# Fitting a nanobody to a bacterial dehydratase

How does a binder grip a surface that mixes acidic side chains, hydrocarbon patches and exposed backbone? Covering hydrocarbon is generally favorable, but polar groups stripped of water need new partners. This is the problem posed by a site on the target, (3R)-hydroxymyristoyl-[acyl-carrier-protein] dehydratase from Bacteroidota. All structures and binding effects here are model predictions, and experiments might show otherwise.

Target sequence: MLEDFYTLNEIQSLGEGKYTCYISLNPLHPIFKGHFPNNPITPGVCMLQIIKDITEGITHKELFLSKTANVKFMALINPNTSSELTLQLELTEQPDAIVVKNITSFGDTVALKLTNTYKLC

Starting nanobody: QVQLQESGGGLVQAGGSLRLSCAASAALDSSYSVGWYRQAPGKERAAAAAAIIGNATVAADSVKGRFTISRDNAKNTVYLQMNSLKPEDTAVYYCAAIRLGIPPRSYWGQGTQVTVSS

The predicted pose of the binder on its target:
Amino acid sequence: MLEDFYTLNEIQSLGEGKYTCYISLNPLHPIFKGHFPNNPITPGVCMLQIIKDITEGITHKELFLSKTANVKFMALINPNTSSELTLQLELTEQPDAIVVKNITSFGDTVALKLTNTYKLC
Amino acid sequence: QVQLQESGGGLVQAGGSLRLSCAASAALDSSYSVGWYRQAPGKERAAAAAAIIGNATVAADSVKGRFTISRDNAKNTVYLQMNSLKPEDTAVYYCAAIRLGIPPRSYWGQGTQVTVSS
Repeated sequence: MLEDFYTLNEIQSLGEGKYTCYISLNPLHPIFKGHFPNNPITPGVCMLQIIKDITEGITHKELFLSKTANVKFMALINPNTSSELTLQLELTEQPDAIVVKNITSFGDTVALKLTNTYKLC
Repeated sequence: QVQLQESGGGLVQAGGSLRLSCAASAALDSSYSVGWYRQAPGKERAAAAAAIIGNATVAADSVKGRFTISRDNAKNTVYLQMNSLKPEDTAVYYCAAIRLGIPPRSYWGQGTQVTVSS
């Protein structure tokens, strides 16, 4: 389990660079206690790290985040109440980059949309 | 530093099976994604065949249902079970591991040839 703040449980490949990923947040991890001790939220950098980890794992390339675009925060992710997340990823590989569209949800609620551009290290 | 050593390649007839092994010089904990990549004849780059990422596995569409990746943590070894082999599976198969983090680091084996005859 990477850094113990989340577990990647399953990846379903849908073809054409599309994946559905199921993760569980560890609500007891100290990283979640920063803003509101009794009502924690998941920091955006945690979500960026999860997306990067999965992208590197699937593509097996050393990547750095060059750009995050089209960011839309539509709901807070409270790891105590919304620990089971679904990430819908669409990876588009280019000669010098990988573009990743992400939609993160819990239950029927879309929480986060963004597009990351990764460059090869 | 992690060193990776593949074994188990060879010549096999279409429809046959092979099991590839990848021995790692150190434990590959959950901070690593580990997998098998293959470079077909005439291709400039290796493409992913199957990988383990955390508790999940993923396989390329062309091998789903035929290839199974697994690991034995006690032996620091990753396996690729290849069944129902087709001539299009002919390639050099590389074991590779990437330590996820900042910065990420990747390690590659030297490759093992798999040849599937018709």

Numbering runs sequentially along each chain, with no antibody scheme. Each round mutates the parent sequence, meaning the best design so far.

## Round 1: S30Q and P103R

Does binding get worse or better with S30Q and P103R?

Prediction: Better, most likely. In the binder's CDR1 loop, Ser30 rests against target Met1 and hydrogen-bonds to its backbone, whereas Gln30 only grazes it. In CDR3, neither Pro103 nor Arg103 holds a steady contact. The contacts do not explain the gain, and neither mutation can be credited alone. Both enter the parent sequence.

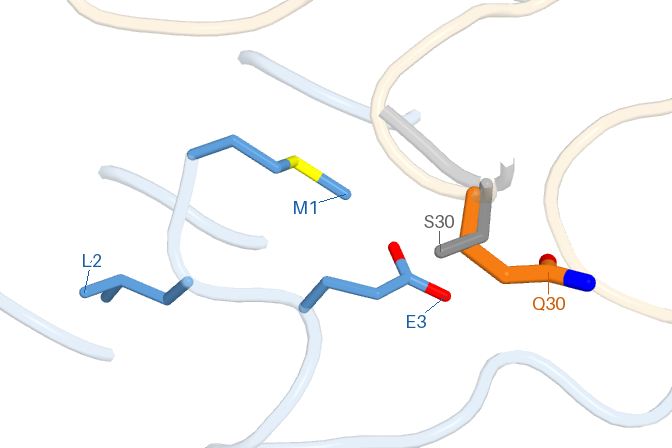
S30Q near target Met1, Leu2 and Glu3, with the old side chain gray, the new one orange and target residues blue. Each close-up shows one of several predicted models, with close polar atoms joined by dashes; the text follows the consensus of the predictions, so the two can differ.

## Round 2: G54L and P104T

Is the G54L, P104T variant better than, worse than or the same as the parent sequence?

Prediction: Far worse. Gly54 in CDR2 brushes target Leu8, and Pro104 in CDR3 lies against target Glu56 and Glu62. The variant has no reliable bound structure. Replacing either flexible glycine or rigid proline could reshape a loop, but the effects cannot be separated. Neither mutation is kept.

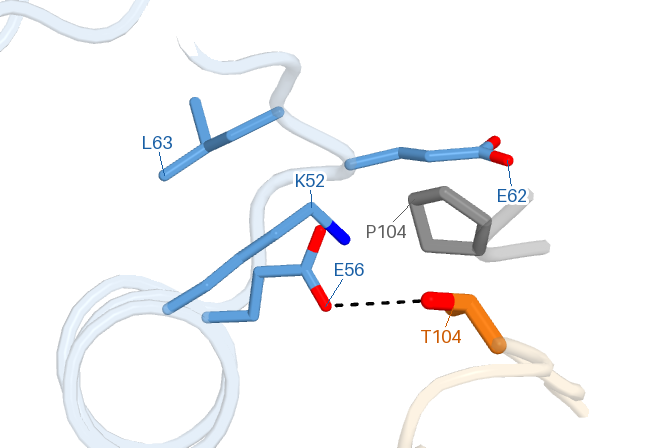
P104T beside target Lys52, Glu56, Glu62 and Leu63.

## Round 3: I98S

Does I98S improve recognition of the target?

Prediction: No, modelled recognition worsens sharply. Ile98 in CDR3 nestles against target His60, Lys61 and Glu62, while the serine variant cannot be placed with confidence. Small, polar serine probably leaves that space underfilled. Ile98 stays.

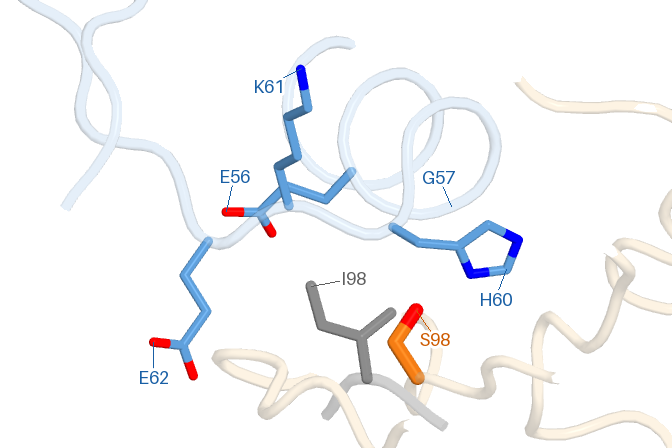
I98S near target Glu56, His60, Lys61 and Glu62.

## Round 4: S31Y

What is the verdict on S31Y?

Prediction: About neutral. Ser31 in CDR1 hardly reaches target Met1. Tyr31 leans on target Glu3 and hydrogen-bonds to the Asp4 backbone, but binder Ile98 loses target Lys61. The new contacts may only offset their costs, and Ser31 is retained.

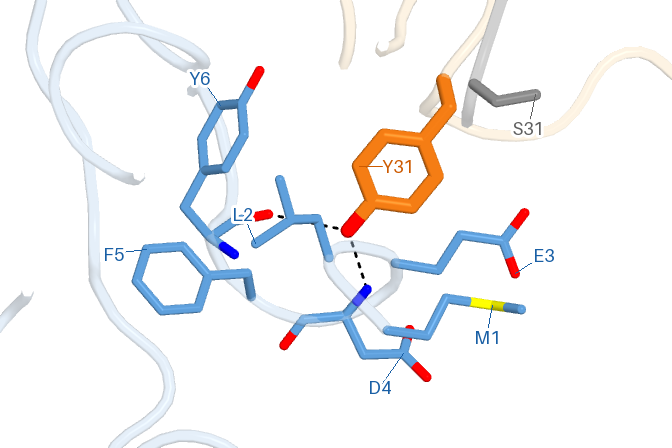
S31Y alongside target Met1 through Tyr6.

## Round 5: A96L

Can you tell whether binding gets worse or better with A96L?

Prediction: Much worse, most likely. Ala96, at the base of CDR3, touches target His60, as do the binder's framework residues Tyr37 and Trp108. No convincing complex emerges with leucine, which plausibly overcrowds this cluster. Ala96 stays.

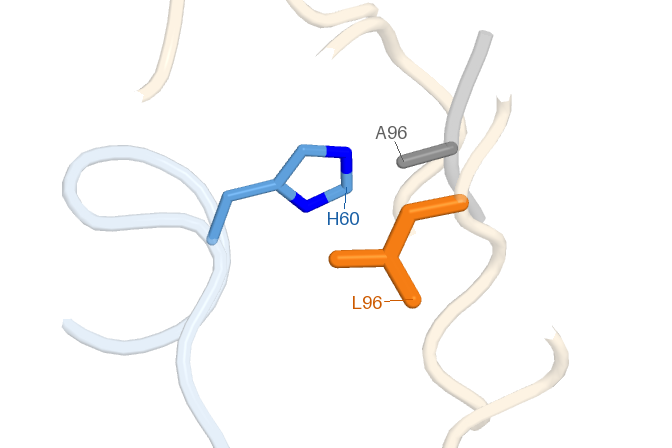
A96L next to target His60.

## Round 6: N55H

Is N55H better, worse or the same for binding, compared with the parent sequence?

Prediction: Better, as modelled. Asn55 in CDR2 forms a backbone-to-backbone hydrogen bond with target Leu8. His55 keeps it and also lies against target Thr7 and Asn9, suggesting that the ring usefully covers more of this strand. Elsewhere, binder Leu100 and Ile102 pick up target Leu2 and Met1, respectively, while binder Ile98 loses target Lys61. N55H is carried forward.

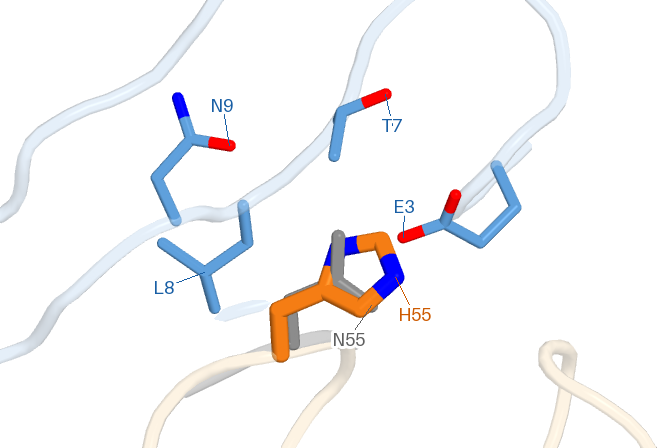
N55H with target Glu3, Thr7, Leu8 and Asn9.

## Round 7: G54S

Does G54S confer improved recognition?

Prediction: No, recognition is expected to worsen. Binder Gly54 only skims target Leu2, Glu3 and Leu8. Ser54 presses on Leu8 and hydrogen-bonds to its backbone, but binder His55 loses target Asn9, and binder Ile102 loses target Met1. Even a small side chain here may disturb the fit by more than a hydrogen bond repays. Gly54 remains.

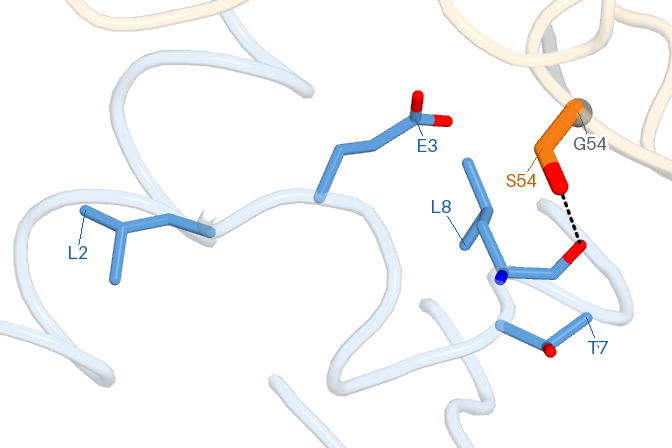
G54S with target Leu2, Glu3, Thr7 and Leu8.

## Round 8: I53H

What is the verdict on I53H?

Prediction: Strongly detrimental. Ile53 in CDR2 sits in a nonpolar patch formed by target Leu8, Ile11, Gly57 and Ile58. The histidine variant finds no dependable placement, perhaps because a rigid, polar ring can neither match the patch nor reach beyond it. The mutation is dropped.

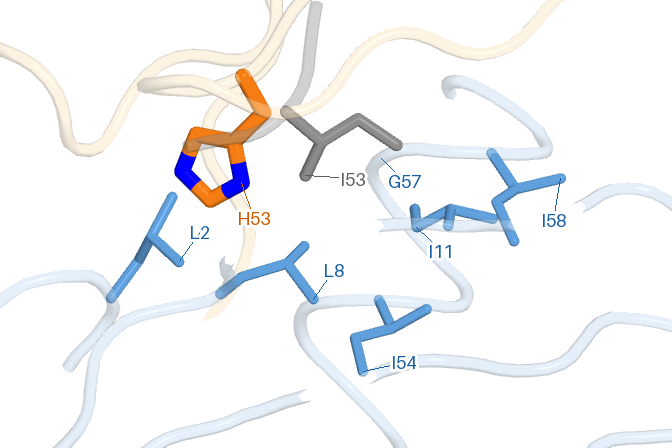
I53H laid onto the parent's pose, near target Leu8, Ile11, Gly57 and Ile58.

## Round 9: S33T and G54N

Does binding get worse or better with S33T and G54N?

Prediction: Much worse, most likely. Ser33 in CDR1 lightly touches target Gly57 and His60, and binder Gly54 lies just within reach of target Leu2, Glu3 and Leu8. How the variant would sit is uncertain. Losing glycine is a reasonable suspect given G54S, though threonine may contribute. Neither mutation is kept.

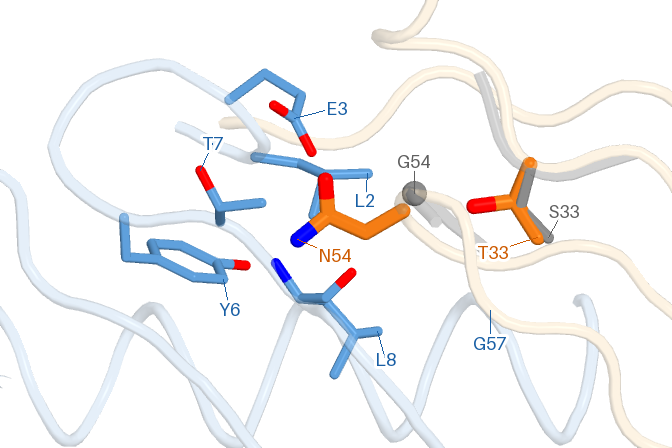
G54N and S33T laid onto the parent's pose, near target Leu2, Glu3, Leu8 and Gly57.

## Round 10: A96N

Is A96N better than, worse than or the same as the parent sequence?

Prediction: Far worse. Binder Ala96 fits against target His60, but asparagine, like leucine, yields no trustworthy complex. With polar and nonpolar replacements faring alike, size is the likely problem. Alanine remains.

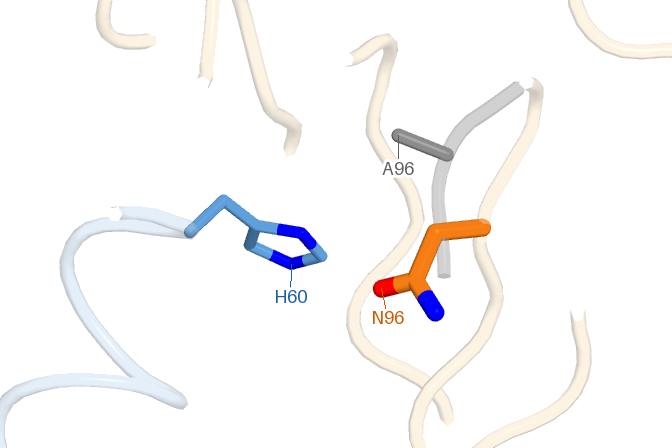
A96N next to target His60.

## Round 11: S33Q and V58S

Do S33Q and V58S improve recognition of the target?

Prediction: No, computed recognition is far poorer. Binder Ser33 grazes target Gly57 and His60, while Val58 in CDR2 covers target Ile11 and Tyr19. The variant lacks a well-defined binding mode. Glutamine may crowd its surroundings, serine may sacrifice hydrophobic contact, or both. The parent sequence is unchanged.

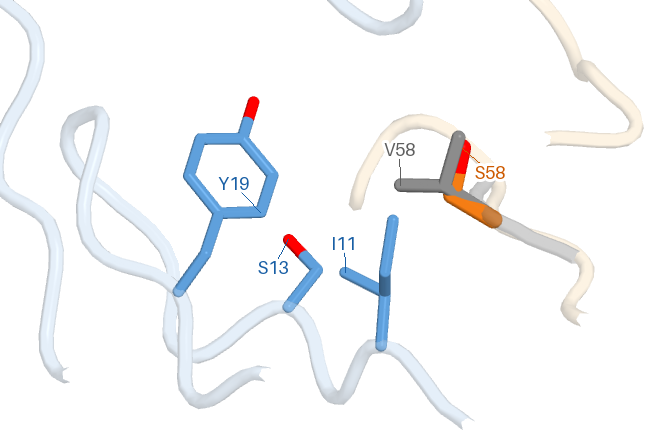
V58S laid onto the parent's pose, by target Ile11, Ser13 and Tyr19.

## Round 12: L100H

What is the verdict on L100H?

Prediction: Strongly beneficial. Leu100 in CDR3 lies against target Leu2, Asp53 and Glu56. His100 preserves these contacts and adds a hydrogen bond to Glu56. A compact ring that gives a carboxylate a partner probably suits this acidic spot better than pure hydrocarbon does. Binder Ser106 also gains target His60, although binder His55 and Ile102 release target Asn9 and Met1. L100H joins the parent sequence.

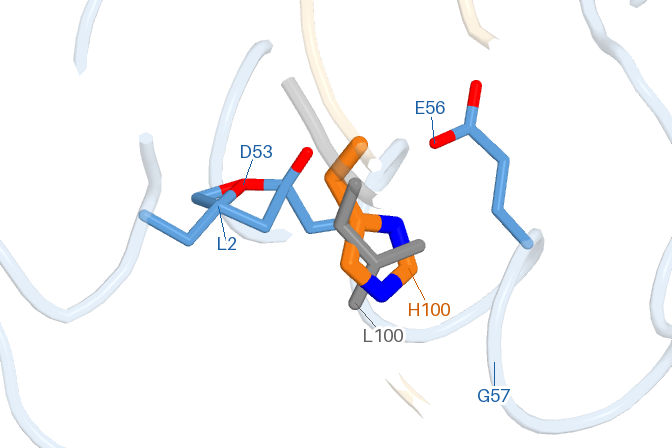
L100H among target Leu2, Asp53, Glu56 and Gly57.

## Round 13: I98Y

Can you tell whether binding gets worse or better with I98Y?

Prediction: Much worse, most likely. Binder Ile98 contacts target Glu56, His60 and Glu62. Tyr98 keeps these, adds Lys61 and hydrogen-bonds to Glu56, while binder Tyr37 gains a hydrogen bond to the target's Ile58 backbone.

However, binder His100 loses its hydrogen bond to target Glu56, binder Pro104 leaves the same residue, and the binder's Gly101 backbone no longer bonds to target Lys52. The bulky ring seems to make its contacts at the expense of the rest of CDR3. Ile98 stays.

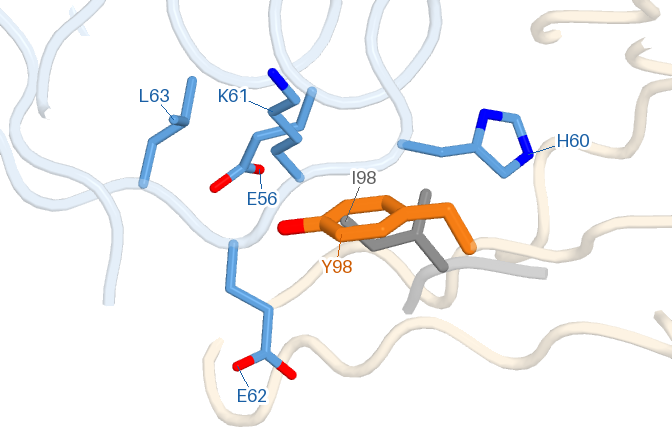
I98Y against target Glu56, His60, Lys61 and Glu62.

## Round 14: H100Y

Is H100Y better, worse or the same for binding, compared with the parent sequence?

Prediction: Far worse, as modelled. Binder His100 fits among target Leu2, Asp53 and Glu56, hydrogen-bonding to the last. The tyrosine variant gives no reliable complex. Tyrosine can also donate a hydrogen bond, but it is probably too long for this space. His100 is retained.

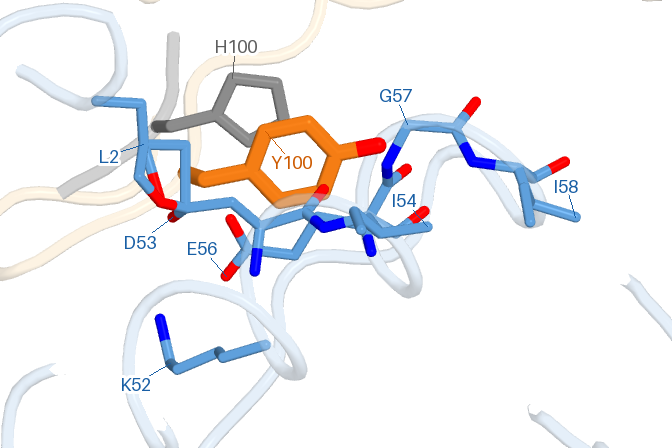
H100Y laid onto the parent's pose, near target Leu2, Lys52, Asp53 and Glu56.

## Round 15: H100L and I102F

Do H100L and I102F confer improved recognition?

Prediction: No, expected recognition falls steeply. Binder Leu100 still meets target Asp53 and Glu56, but lacks histidine's hydrogen bond and its contact with Leu2. Further along CDR3, Ile102 skims target Lys52, and Phe102 merely skims Gln49 and Lys52. Binder Ser33 and Gly101 gain hydrogen bonds to target Gly57 and Asp53, while binder Ser106 loses target His60. Undoing L100H could account for the decline, leaving phenylalanine's effect unknown. Both mutations are dropped.

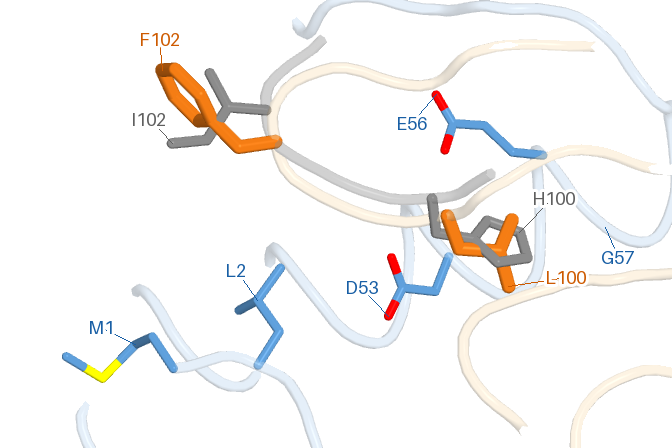
H100L and I102F with target Leu2, Asp53 and Glu56.

## Round 16: A97D

What is the verdict on A97D?

Prediction: Strongly detrimental. Ala97 in CDR3 hydrogen-bonds through its backbone to target His60. Asp97 has no lasting target contact, and the nanobody sits differently. A charge here may unsettle the loop base that positions this bond. Ala97 stays.

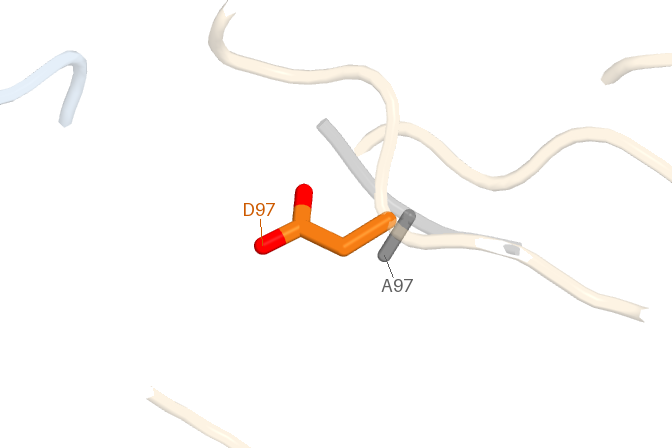
A97D with the parent binder laid onto the new pose, and no target residue near enough to draw.

## Round 17: I53R

Does binding get worse or better with I53R?

Prediction: Most likely neither. Of binder Ile53's partners, target Leu8, Ile11, Gly57 and Ile58, arginine keeps only Leu8. It instead forms salt bridges with target Asp4 and Asp53 and a hydrogen bond with Tyr6. Binder Ile52 takes over target Leu8, Ile11 and Gly57, while binder His55 loses target Thr7 and its backbone bond to Leu8. Unlike histidine, long and flexible arginine apparently reaches enough polar partners to break even. The parent sequence keeps Ile53.

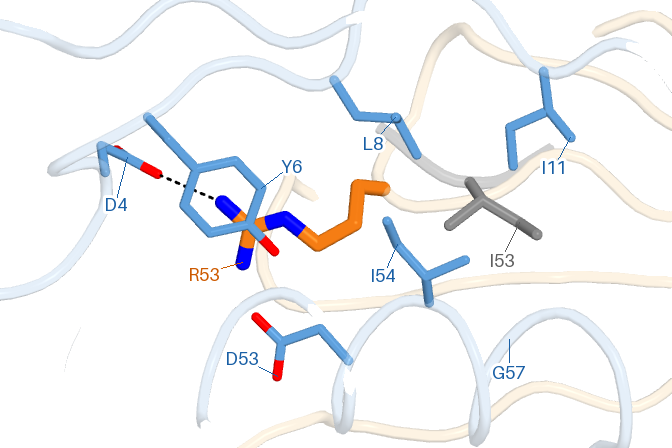
I53R among target Asp4, Tyr6, Leu8, Ile11 and Asp53.

## Round 18: I98L

Is I98L better than, worse than or the same as the parent sequence?

Prediction: About the same. Like Ile98, binder Leu98 rests on target Glu56 and His60, though it trades Glu62 for Lys61. Binder Pro104 also reaches target Cys121. Taken with serine and tyrosine, this suggests that size and aliphatic character matter more than the branch point. Ile98 is retained.

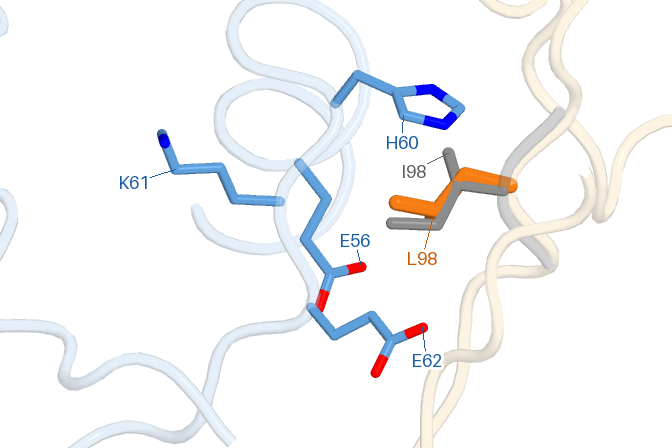
I98L beside target Glu56, His60, Lys61 and Glu62.

## The resulting design

The best design comes from round 12 and carries S30Q, N55H, L100H and P103R. It is predicted to bind far better than the starting nanobody, and its interface is modelled with confidence.

Final sequence: QVQLQESGGGLVQAGGSLRLSCAASAALDQSYSVGWYRQAPGKERAAAAAAIIGHATVAADSVKGRFTISRDNAKNTVYLQMNSLKPEDTAVYYCAAIRHGIRPRSYWGQGTQVTVSS

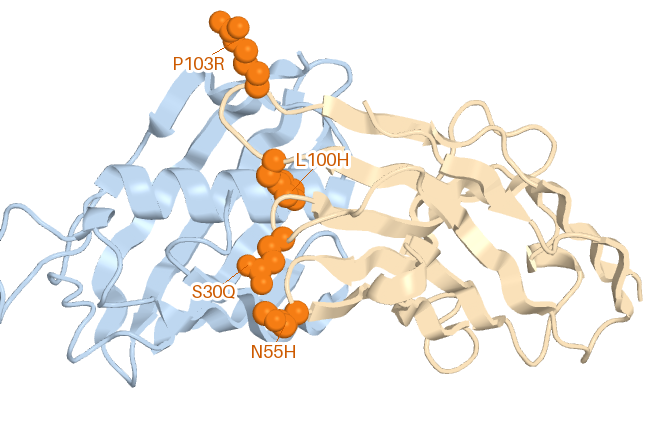
The whole final complex, with the target pale blue, the binder pale orange and side chains that differ from the start as orange spheres.

## What this target wants from a binder

Along the target strand from Thr7 to Ile11, the predictions favor a closely fitted CDR2. Histidine at binder position 55 adds ring contact to a backbone hydrogen bond, glycine is preferred at 54, and binder Ile53, Ala56 and Val58 cover nonpolar surface. Arginine at 53 is a comparable alternative that reaches the target's aspartates.

At the acidic helix bearing target Asp53 and Glu56, they favor histidine at binder position 100, which both fills space and hydrogen-bonds. Around target His60 and Glu62, they favor a binder with alanine at 96 and 97 and isoleucine or leucine at 98, supported by its Tyr37, Pro104, Ser106 and Trp108.

In the binder, the predictions argue against enlarging Gly54 or Ala96, and against histidine at 53, aspartate at 97, serine or tyrosine at 98, and tyrosine or a return to leucine at 100. An added hydrogen bond appears worthwhile only when the side chain carrying it also fits the available space.